Fitting a minibinder to a DUF86 protein from Sulfurimonas

A protein surface that mixes charged, polar and oily side chains poses a problem of balance. A partner gains by shielding the oily groups from water, but any polar group covered along with them gives up its water and needs a new hydrogen bond or an opposite charge in return. The site studied here, formed by helices and a connecting loop of a DUF86 domain-containing protein from Sulfurimonas, was such a surface.

The target sequence was: MSTKRDLELFIVDIFICIQKIKTYTENFTCGDDLLHSEINWDATLRNLEIIGEALNNLLQDEKFVSLSPMYFRKVVNFRNLVSHGYFGISQEEVWNVVTEKLNLLEEDMKQIIDKNFDLSTAIEQELPKQANSEIVQYLKNLKKENSAR

The starting minibinder, of 74 residues, was: LNLEGLSPKERADKIYDHAFIETLMAFRKLKKKERKANGEEVDEDEYVSYFNMTEEEEAEFDRMFDEMMAEAAQ

Computed backbone of the complex, before any changes:
């Protein structure tokens, strides 16, 4: 189904989405305040959905699955909850994911790509599409770290 | 649940997604009922967090999900 290039693009998308969510949520202290800021709430949910979609595709690859912790399936299932609508999601659960789980996901993804995936081509493809200078710098650092082996 | 015109993969994905949502809703309803039966005070708006289930809750959820998937496969 997915090609090697598609896998690295899904991986890069996850990293981009994590950084976007951190930006959207950095000025809040609770889920109610995030919910009240409807633009940041909607953007956060959309990026969580994209993360789940990317992971769903990645979990179709045997190499990626063999390296993956069990909770990645819960992230994919959370995407289904997000796409079902706001009715099944509390602002407190979203806040917990943002504050407690995103850093874990980021670190686990970095461990998986270390010596197993080369992101350089995918990052070069994504860099021209990014307007946010912090995301651009993040991707350049990620490329450097991934290339250092 | 509408499976009309779907490829085998699309059909399997739809069945999985449907079973997951139905299981979560049933699980949340069950846990509220059990807390009430145990004499616990229950806020009707409160529900079990999907990401913060205990190990026992996860095992119970997984059993319910497996049953839901088996029924959907028939």
């Amino acid at each position: 189904m997915s090609t090697k290039r598609d896998l690295e693009l899904f991986i890069v998308d996850i990293f981009i989405c994590i950084q976007k969510i951190k930006t959207y949520t950095e000025n809040f202290t609770c889920g109610d305040d995030l919910l009240h800021s409807e633009i940041n709430w909607d953007a956060t949910l959309r990026n969580l959905e994209i993360i789940g979609e990317a992971l769903n595709n990645l979990l179709q690859d045997e190499k990626f699955v063999s390296l993956s912790p069990m909770y990645f399936r819960k992230v994919v299932n959370f995407r289904n909850l997000v796409s079902h609508g706001y009715f099944g999601i509390s602002q407190e659960e979203v806040w917990n994911v943002v504050t407690e789980k995103l850093n874990l996901l980021e670190e686990d993804m970095k461990q998986i790509i270390d010596k197993n995936f080369d992101l350089s081509t995918a990052i070069e493809q994504e860099l021209p599409k990014q307007a946010n200078s912090e995301i651009v710098q993040y991707l350049k650092n990620l490329k450097k770290e991934n290339s250092a082996r | 649940l509408n499976l009309e015109g779907l490829s085998p993969k699309e059909r399997a994905d739809k069945i999985y997604d449907h079973a997951f949502i139905e299981t979560l809703m049933a699980f949340r309803k069950l846990k509220k009922k059990e807390r009430k039966a145990n004499g616990e005070e229950v806020d009707e708006d409160e529900y079990v967090s999907y990401f913060n289930m205990t190990e026992e809750e996860e095992a119970e959820f997984d059993r319910m999900f497996d049953e839901m998937m088996a029924e959907a496969a028939q």

Nothing was measured at the bench, and every structure and outcome described here was computed. A script chose the replacements, making each set on the best design so far. The starting design had no reliably predicted position on the target.

The first trial changed two residues in the binder's loop, tyrosine 47 to phenylalanine and asparagine 52 to aspartate. Neither original residue had contacts that could be assigned. Predicted binding was essentially unchanged. The placement of the binder remained uncertain, so little could be learned about either the lost hydroxyl or the added charge, and the starting design was kept.

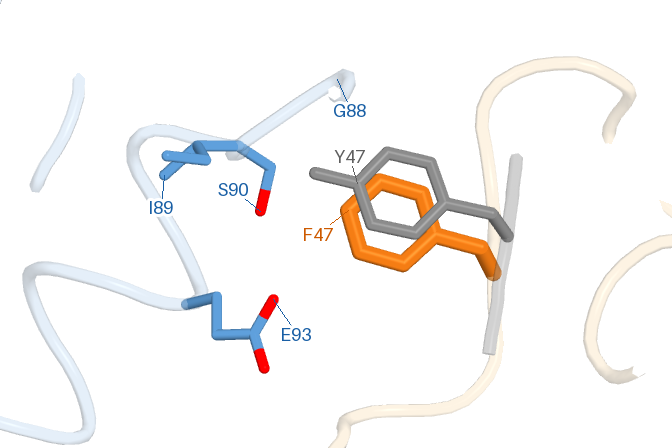
Tyrosine 47 to phenylalanine is shown with target Gly88, Ile89, Ser90 and Glu93, the old side chain in gray, the new one in orange and the target's residues in blue, as in all the close-ups. Throughout, dashed lines are the polar contacts of just the one model drawn; the text follows the consensus of the predictions, so the two can differ.

The second trial again changed asparagine 52 to aspartate, this time with methionine 25 to glutamate in the binder's first helix. Once more there were no established contacts to lose. Predicted binding became stronger, and both replacements were carried forward. The binder now had a defined position, in which its Asp52 formed a salt bridge with target Lys101, while its Glu25 made no consistent contact. The charge pair was a plausible contributor, but the same aspartate had brought no gain in the first trial. Adding Glu25 or keeping Tyr47 may therefore have mattered too.

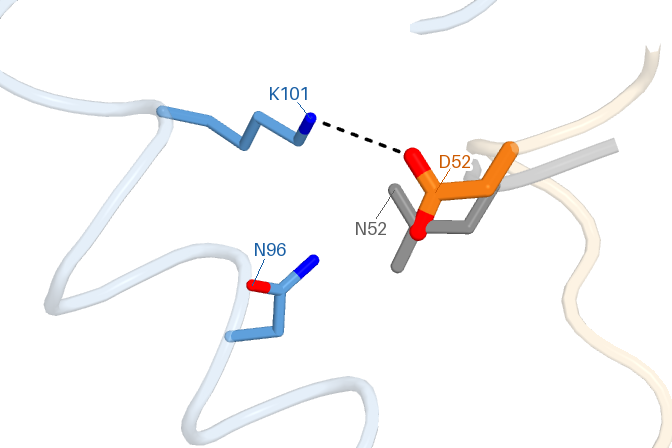
Asparagine 52 to aspartate is shown with target Asn96 and Lys101.

In the third trial, the replacement was phenylalanine 20 to tyrosine, in the first helix. The original ring lay against target Asn77, Asn80 and Leu81. The variant was predicted to bind more weakly and was set aside. It had no dependable placement from which to read contacts. Since tyrosine differs only by a hydroxyl, the position may have lacked room for that group or a partner for it.

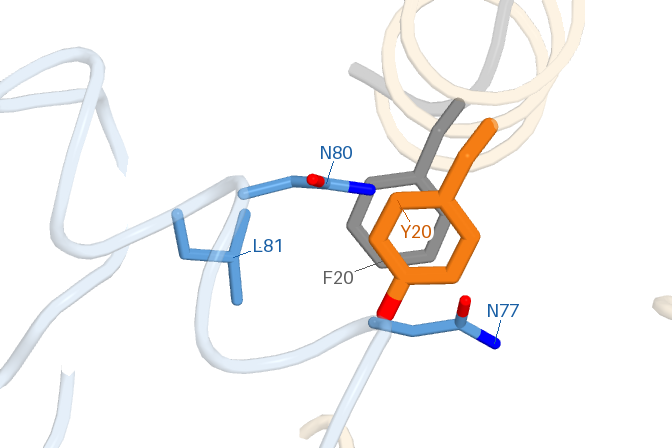
Phenylalanine 20 to tyrosine is shown with target Asn77, Asn80 and Leu81.

The fourth trial changed the neighboring isoleucine 21, which rested on target His84, to phenylalanine. This weakened predicted binding, and isoleucine stayed. The binder's position again became uncertain. An aromatic ring can stack with histidine, but here it may have been too long for the space that the compact, branched isoleucine occupied.

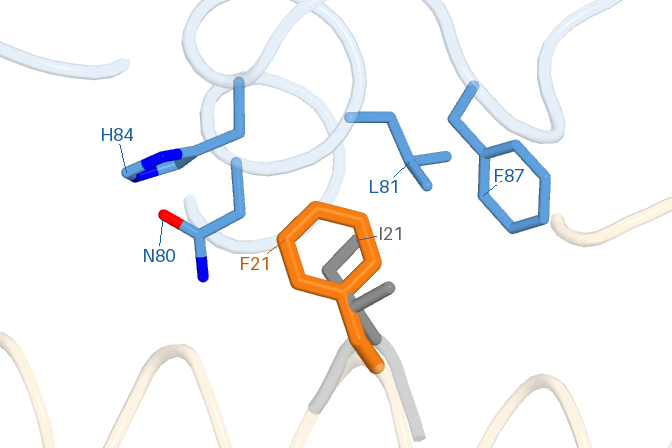
Isoleucine 21 to phenylalanine is shown with target Asn80, Leu81, His84 and Phe87.

The fifth trial changed phenylalanine 20 to leucine, removing the ring that touched target Asn77, Asn80 and Leu81. Stronger predicted binding made this variant the best design so far. Leu20 still met Asn77 and Leu81, though no longer Asn80. Elsewhere, binder Tyr16 came to rest on target Asn77, and binder Ile21 and Glu25 on target Tyr86. In the loop, binder Tyr47 left target Ile89, and binder Phe51 lost a backbone hydrogen bond to target Lys74. A smaller nonpolar side chain probably let the helix settle more closely, which would also fit the setback with the larger tyrosine.

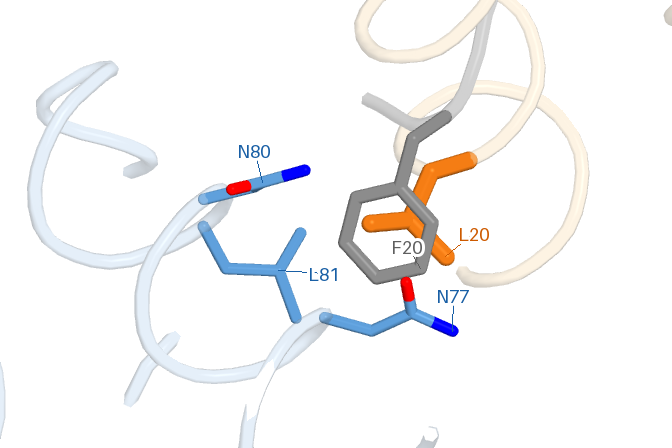
Phenylalanine 20 to leucine is shown with target Asn77, Asn80 and Leu81.

The sixth trial changed phenylalanine 51, in the loop, to histidine. The phenyl ring sat among target Lys74, Val75, Phe78, Glu93 and Val97, and the residue also made a backbone hydrogen bond to Glu93. Predicted binding was much weaker, and the replacement was dropped. No reliable complex emerged. Histidine keeps a flat ring, but its nitrogens need hydrogen-bond partners, which a patch built around two valines and a phenylalanine was unlikely to supply.

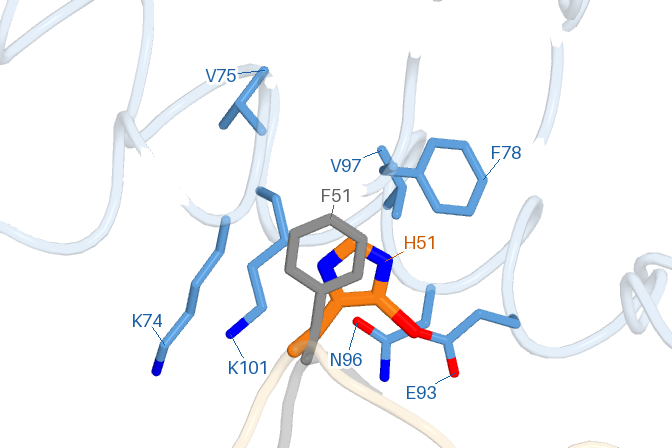
Phenylalanine 51 to histidine is shown with target Lys74, Val75, Phe78, Glu93, Asn96, Val97 and Lys101.

The seventh trial changed phenylalanine 51 to aspartate, putting a short acid where the ring had touched both that oily patch and target Lys74 and Glu93. Here too the prediction was for far weaker binding, so phenylalanine remained. The binder could not be placed with any assurance. Stripping water from a carboxylate is costly, and any attraction to Lys74 was probably outweighed by lost nonpolar contact and the nearness of Glu93.

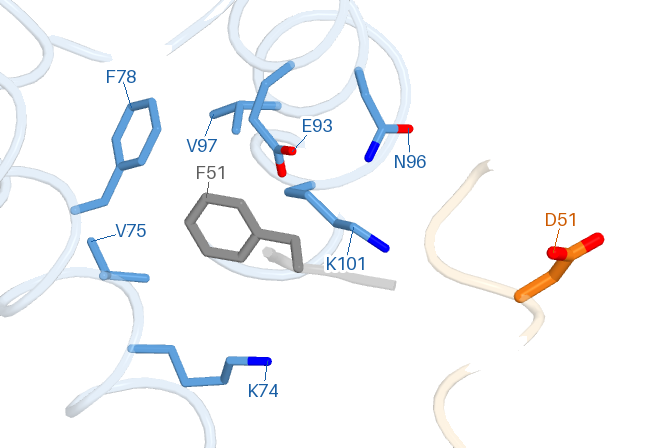
Phenylalanine 51 to aspartate, laid onto the earlier design's pose, is shown with target Lys74, Val75, Phe78, Glu93, Asn96, Val97 and Lys101.

In the eighth trial, the replacement was methionine 53 to glutamine, at a loop position that only grazed target Lys74. Predicted binding stayed about level, and the best design so far was retained. Gln53 formed a hydrogen bond to Lys74, and binder Phe51 recovered its backbone bond to the same lysine. Such bonds may add little at the edge of an interface, where they merely take the place of bonds to water.

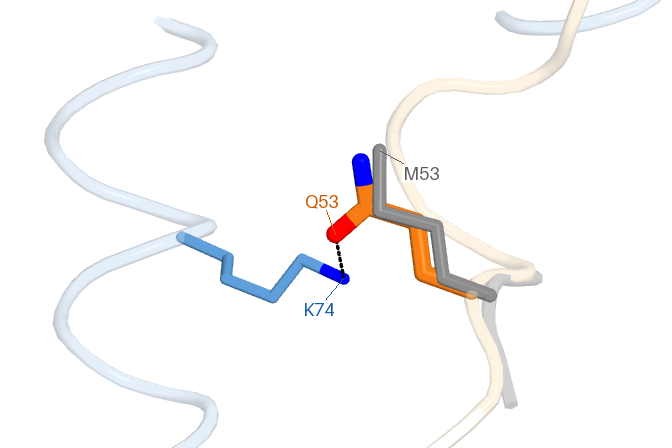
Methionine 53 to glutamine is shown with target Lys74.

The ninth trial combined tyrosine 50 to proline with aspartate 52 to arginine, both in the loop. Tyr50 made backbone hydrogen bonds to target Lys74 and Glu93, lay against Lys74 and Asn77, and hydrogen-bonded to Asn77. Asp52 had a hydrogen bond to target Asn96 and its salt bridge with Lys101. Together the replacements left predicted binding much weaker, and neither was kept. The complex was no longer well defined, and either change could have been responsible. Proline has no backbone NH to donate and restricts a loop's shape, while arginine would have faced Lys101 with a like charge.

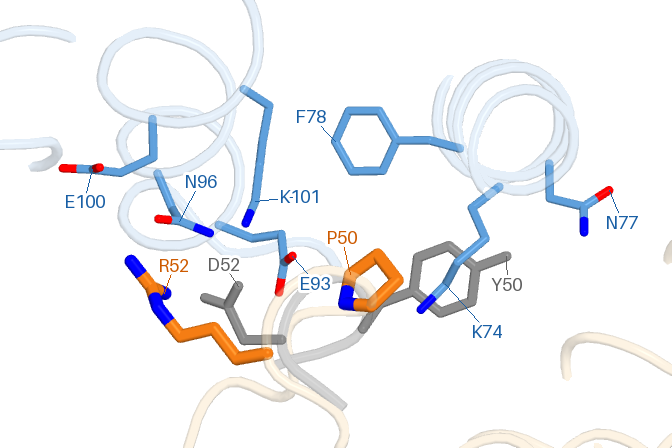
Tyrosine 50 to proline and aspartate 52 to arginine, laid onto the earlier design's pose, are shown with target Lys74, Asn77, Phe78, Glu93, Asn96, Glu100 and Lys101.

The tenth trial changed glutamate 25 back to methionine and tyrosine 50 to glutamine. Glu25 had rested on target Tyr86, and Tyr50 had engaged Lys74, Asn77 and Glu93. The pair was discarded after a large fall in predicted binding. No trustworthy contacts remained to examine. Glutamine can make the same backbone bonds as tyrosine, so the missing ring was one possible cause, but the reversal at position 25 also undid part of an earlier improvement.

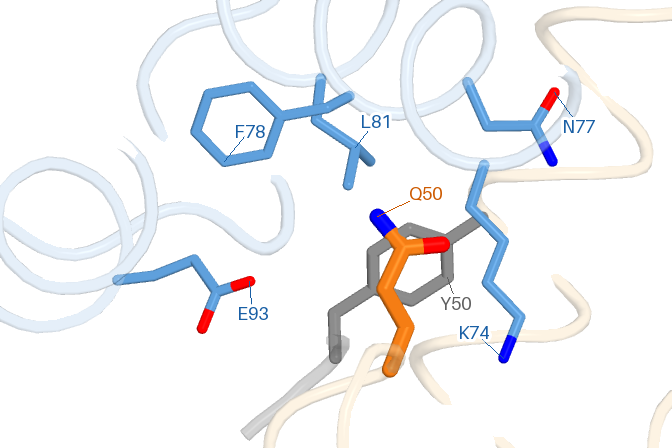
Tyrosine 50 to glutamine is shown with target Lys74, Asn77, Phe78, Leu81 and Glu93.

The eleventh trial changed tyrosine 16, in the first helix, to leucine. This tyrosine both lay against target Asn77 and hydrogen-bonded to it. Binding was predicted to be weaker, and tyrosine was retained. The variant's placement was doubtful. Leucine has neither the reach nor the hydroxyl of tyrosine, and probably made a poorer partner for the polar amide of Asn77.

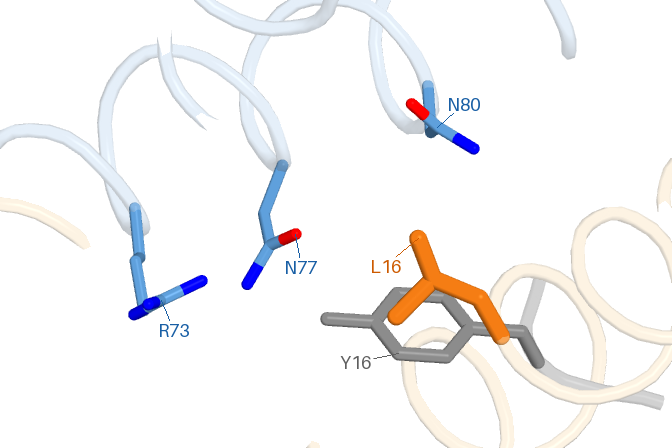
Tyrosine 16 to leucine is shown with target Arg73, Asn77 and Asn80.

The twelfth trial paired serine 49 to asparagine with tyrosine 50 to lysine. Ser49, in the loop, made a hydrogen bond to target Glu93, and Tyr50 had its contacts with Lys74, Asn77 and Glu93. Predicted binding weakened sharply, and both replacements were abandoned. The binder again lacked a settled position. Lysine would have removed the ring and set a positive charge beside target Lys74, although the effect of the asparagine could not be separated out.

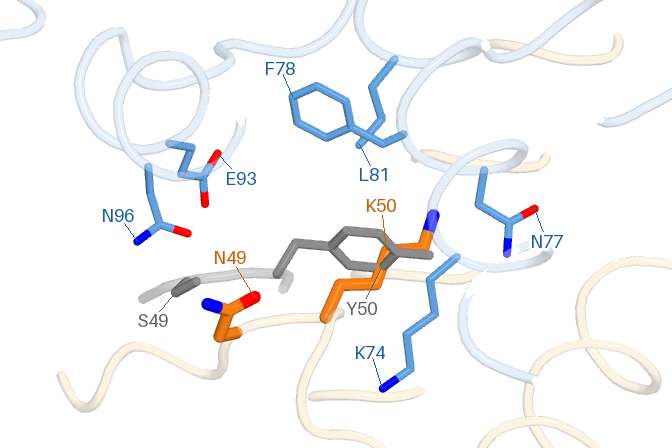
Tyrosine 50 to lysine and serine 49 to asparagine are shown with target Lys74, Asn77, Phe78, Leu81, Glu93 and Asn96.

In the thirteenth trial, the replacement was glutamate 58 to histidine, in the binder's second helix. The glutamate formed a salt bridge with target Lys74. This single change gave much weaker predicted binding and was not adopted. The arrangement of the two proteins became unclear. Histidine is mostly uncharged at neutral pH, so the likeliest reason was the loss of a countercharge for a lysine that the binder's loop partly covered.

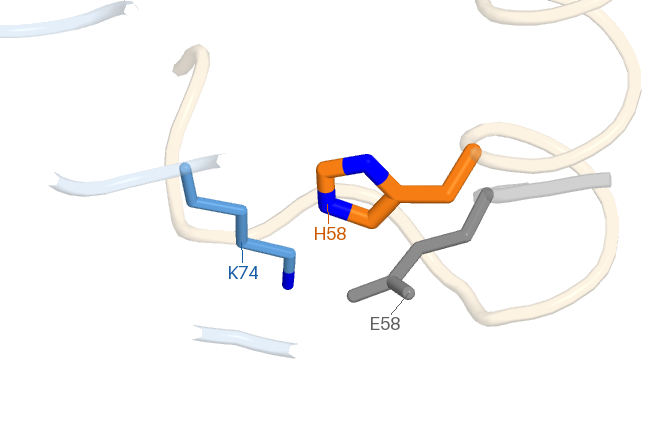
Glutamate 58 to histidine is shown with target Lys74.

The fourteenth trial changed serine 49 to tyrosine, putting a large ring in place of the small side chain at the residue that hydrogen-bonded to target Glu93. The predicted binding grew stronger, and the replacement was carried forward. Tyr49 lay against Glu93 and Asn96. Binder Arg28 gained a salt bridge with Glu93, and binder Tyr47 formed hydrogen bonds to the side chain and backbone of target Ser90. Meanwhile, binder Ile21 and Glu25 left target Tyr86, and binder Phe51 no longer lay against Glu93. The gain probably came from the broader surface of the ring, together with a rearrangement that gave Glu93 a charged partner.

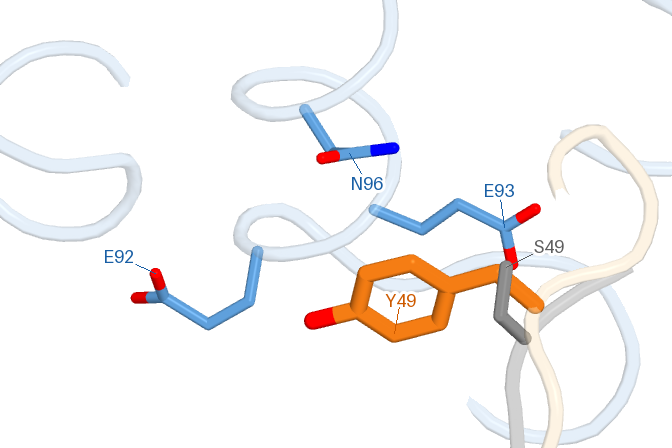
Serine 49 to tyrosine is shown with target Glu92, Glu93 and Asn96.

The fifteenth trial combined phenylalanine 51 to methionine with glutamate 58 to aspartate. Phe51 touched target Lys74, Val75, Phe78 and Val97, while Glu58 lay against Lys74 and formed a salt bridge with it. The result was stronger predicted binding, and both replacements entered the best design so far. Met51 and Asp58 kept the partners of the residues they replaced. Binder Ile21 and Glu25 returned to target Tyr86, Ile21 left target His84, and binder Tyr47 bonded to the backbone of target Gly88. Unlike the earlier replacements at these positions, these preserved a nonpolar side chain at 51 and a negative charge at 58. A more flexible chain or a shorter acid may have eased the fit, but neither was tested alone.

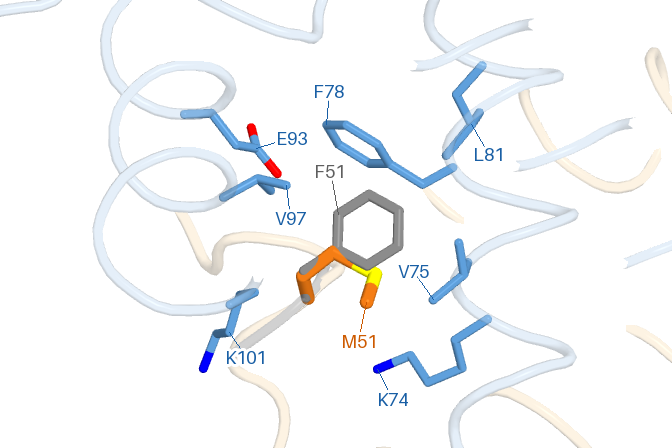
Phenylalanine 51 to methionine is shown with target Lys74, Val75, Phe78, Leu81, Glu93, Val97 and Lys101.

The sixteenth trial changed tyrosine 50 to aspartate and aspartate 58 to arginine. Tyr50 by now touched target Lys74, Asn77, Phe78 and Leu81 and retained its hydrogen bonds, while Asp58 was paired with Lys74. Predicted binding was far weaker, and neither replacement was kept. The variant had no credible placement. An acid at 50 would have suited Phe78 and Leu81 poorly, and arginine at 58 would have repelled Lys74, so either could account for the loss.

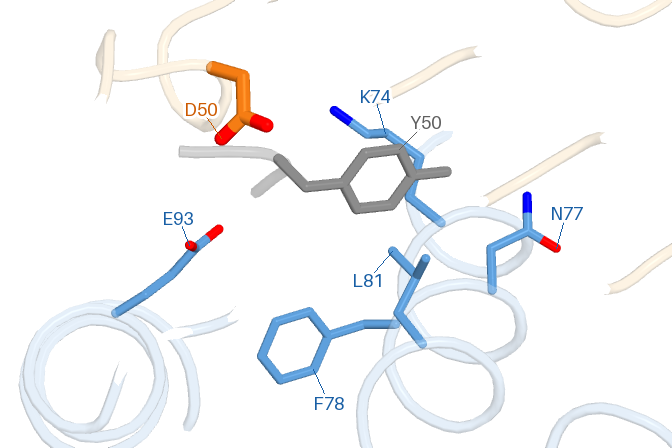
Tyrosine 50 to aspartate, laid onto the earlier design's pose, is shown with target Lys74, Asn77, Phe78, Leu81 and Glu93.

The best design overall came from the fifteenth trial. It differed from the start by Leu20, Glu25, Tyr49, Met51, Asp52 and Asp58, had a confidently modelled interface, and was predicted to bind much more strongly.

Its sequence was: LNLEGLSPKERADKIYDHALIETLEAFRKLKKKERKANGEEVDEDEYVYYMDMTEEEDAEFDRMFDEMMAEAAQ

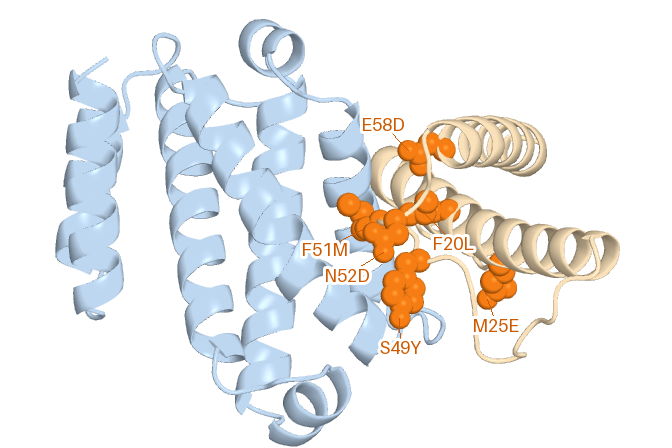
The whole final complex is shown with the target in pale blue, the binder in pale orange and the side chains that differ from the start as orange spheres.

Along the binder's first helix, the predictions favored nonpolar side chains of moderate size, with Leu20 against target Asn77 and Leu81, and Ile21 near target Tyr86. Aromatic rings did less well at both positions, whereas at 16 a tyrosine able to bond to Asn77 was preferred to leucine. Binder Asp17, bonded to target Asn80 and His84, and binder Leu24, against Leu81 and Tyr86, completed this face but were never varied.

In the loop, the predictions favored a nonpolar residue at 51 for the patch of target Val75, Phe78 and Val97, and tyrosine over serine at 49, beside target Glu93 and Asn96. Tyr50 also appeared central, although it was only ever replaced together with another residue. Around these contacts, the favored design matched the target's charges, setting an acid at 58 against Lys74, Asp52 against Lys101 and Arg28 against Glu93. The predictions argued against polar or charged groups at 51, against giving up the acid at 58 and, less certainly, against removing the ring at 50 or placing positive charges opposite the target's lysines.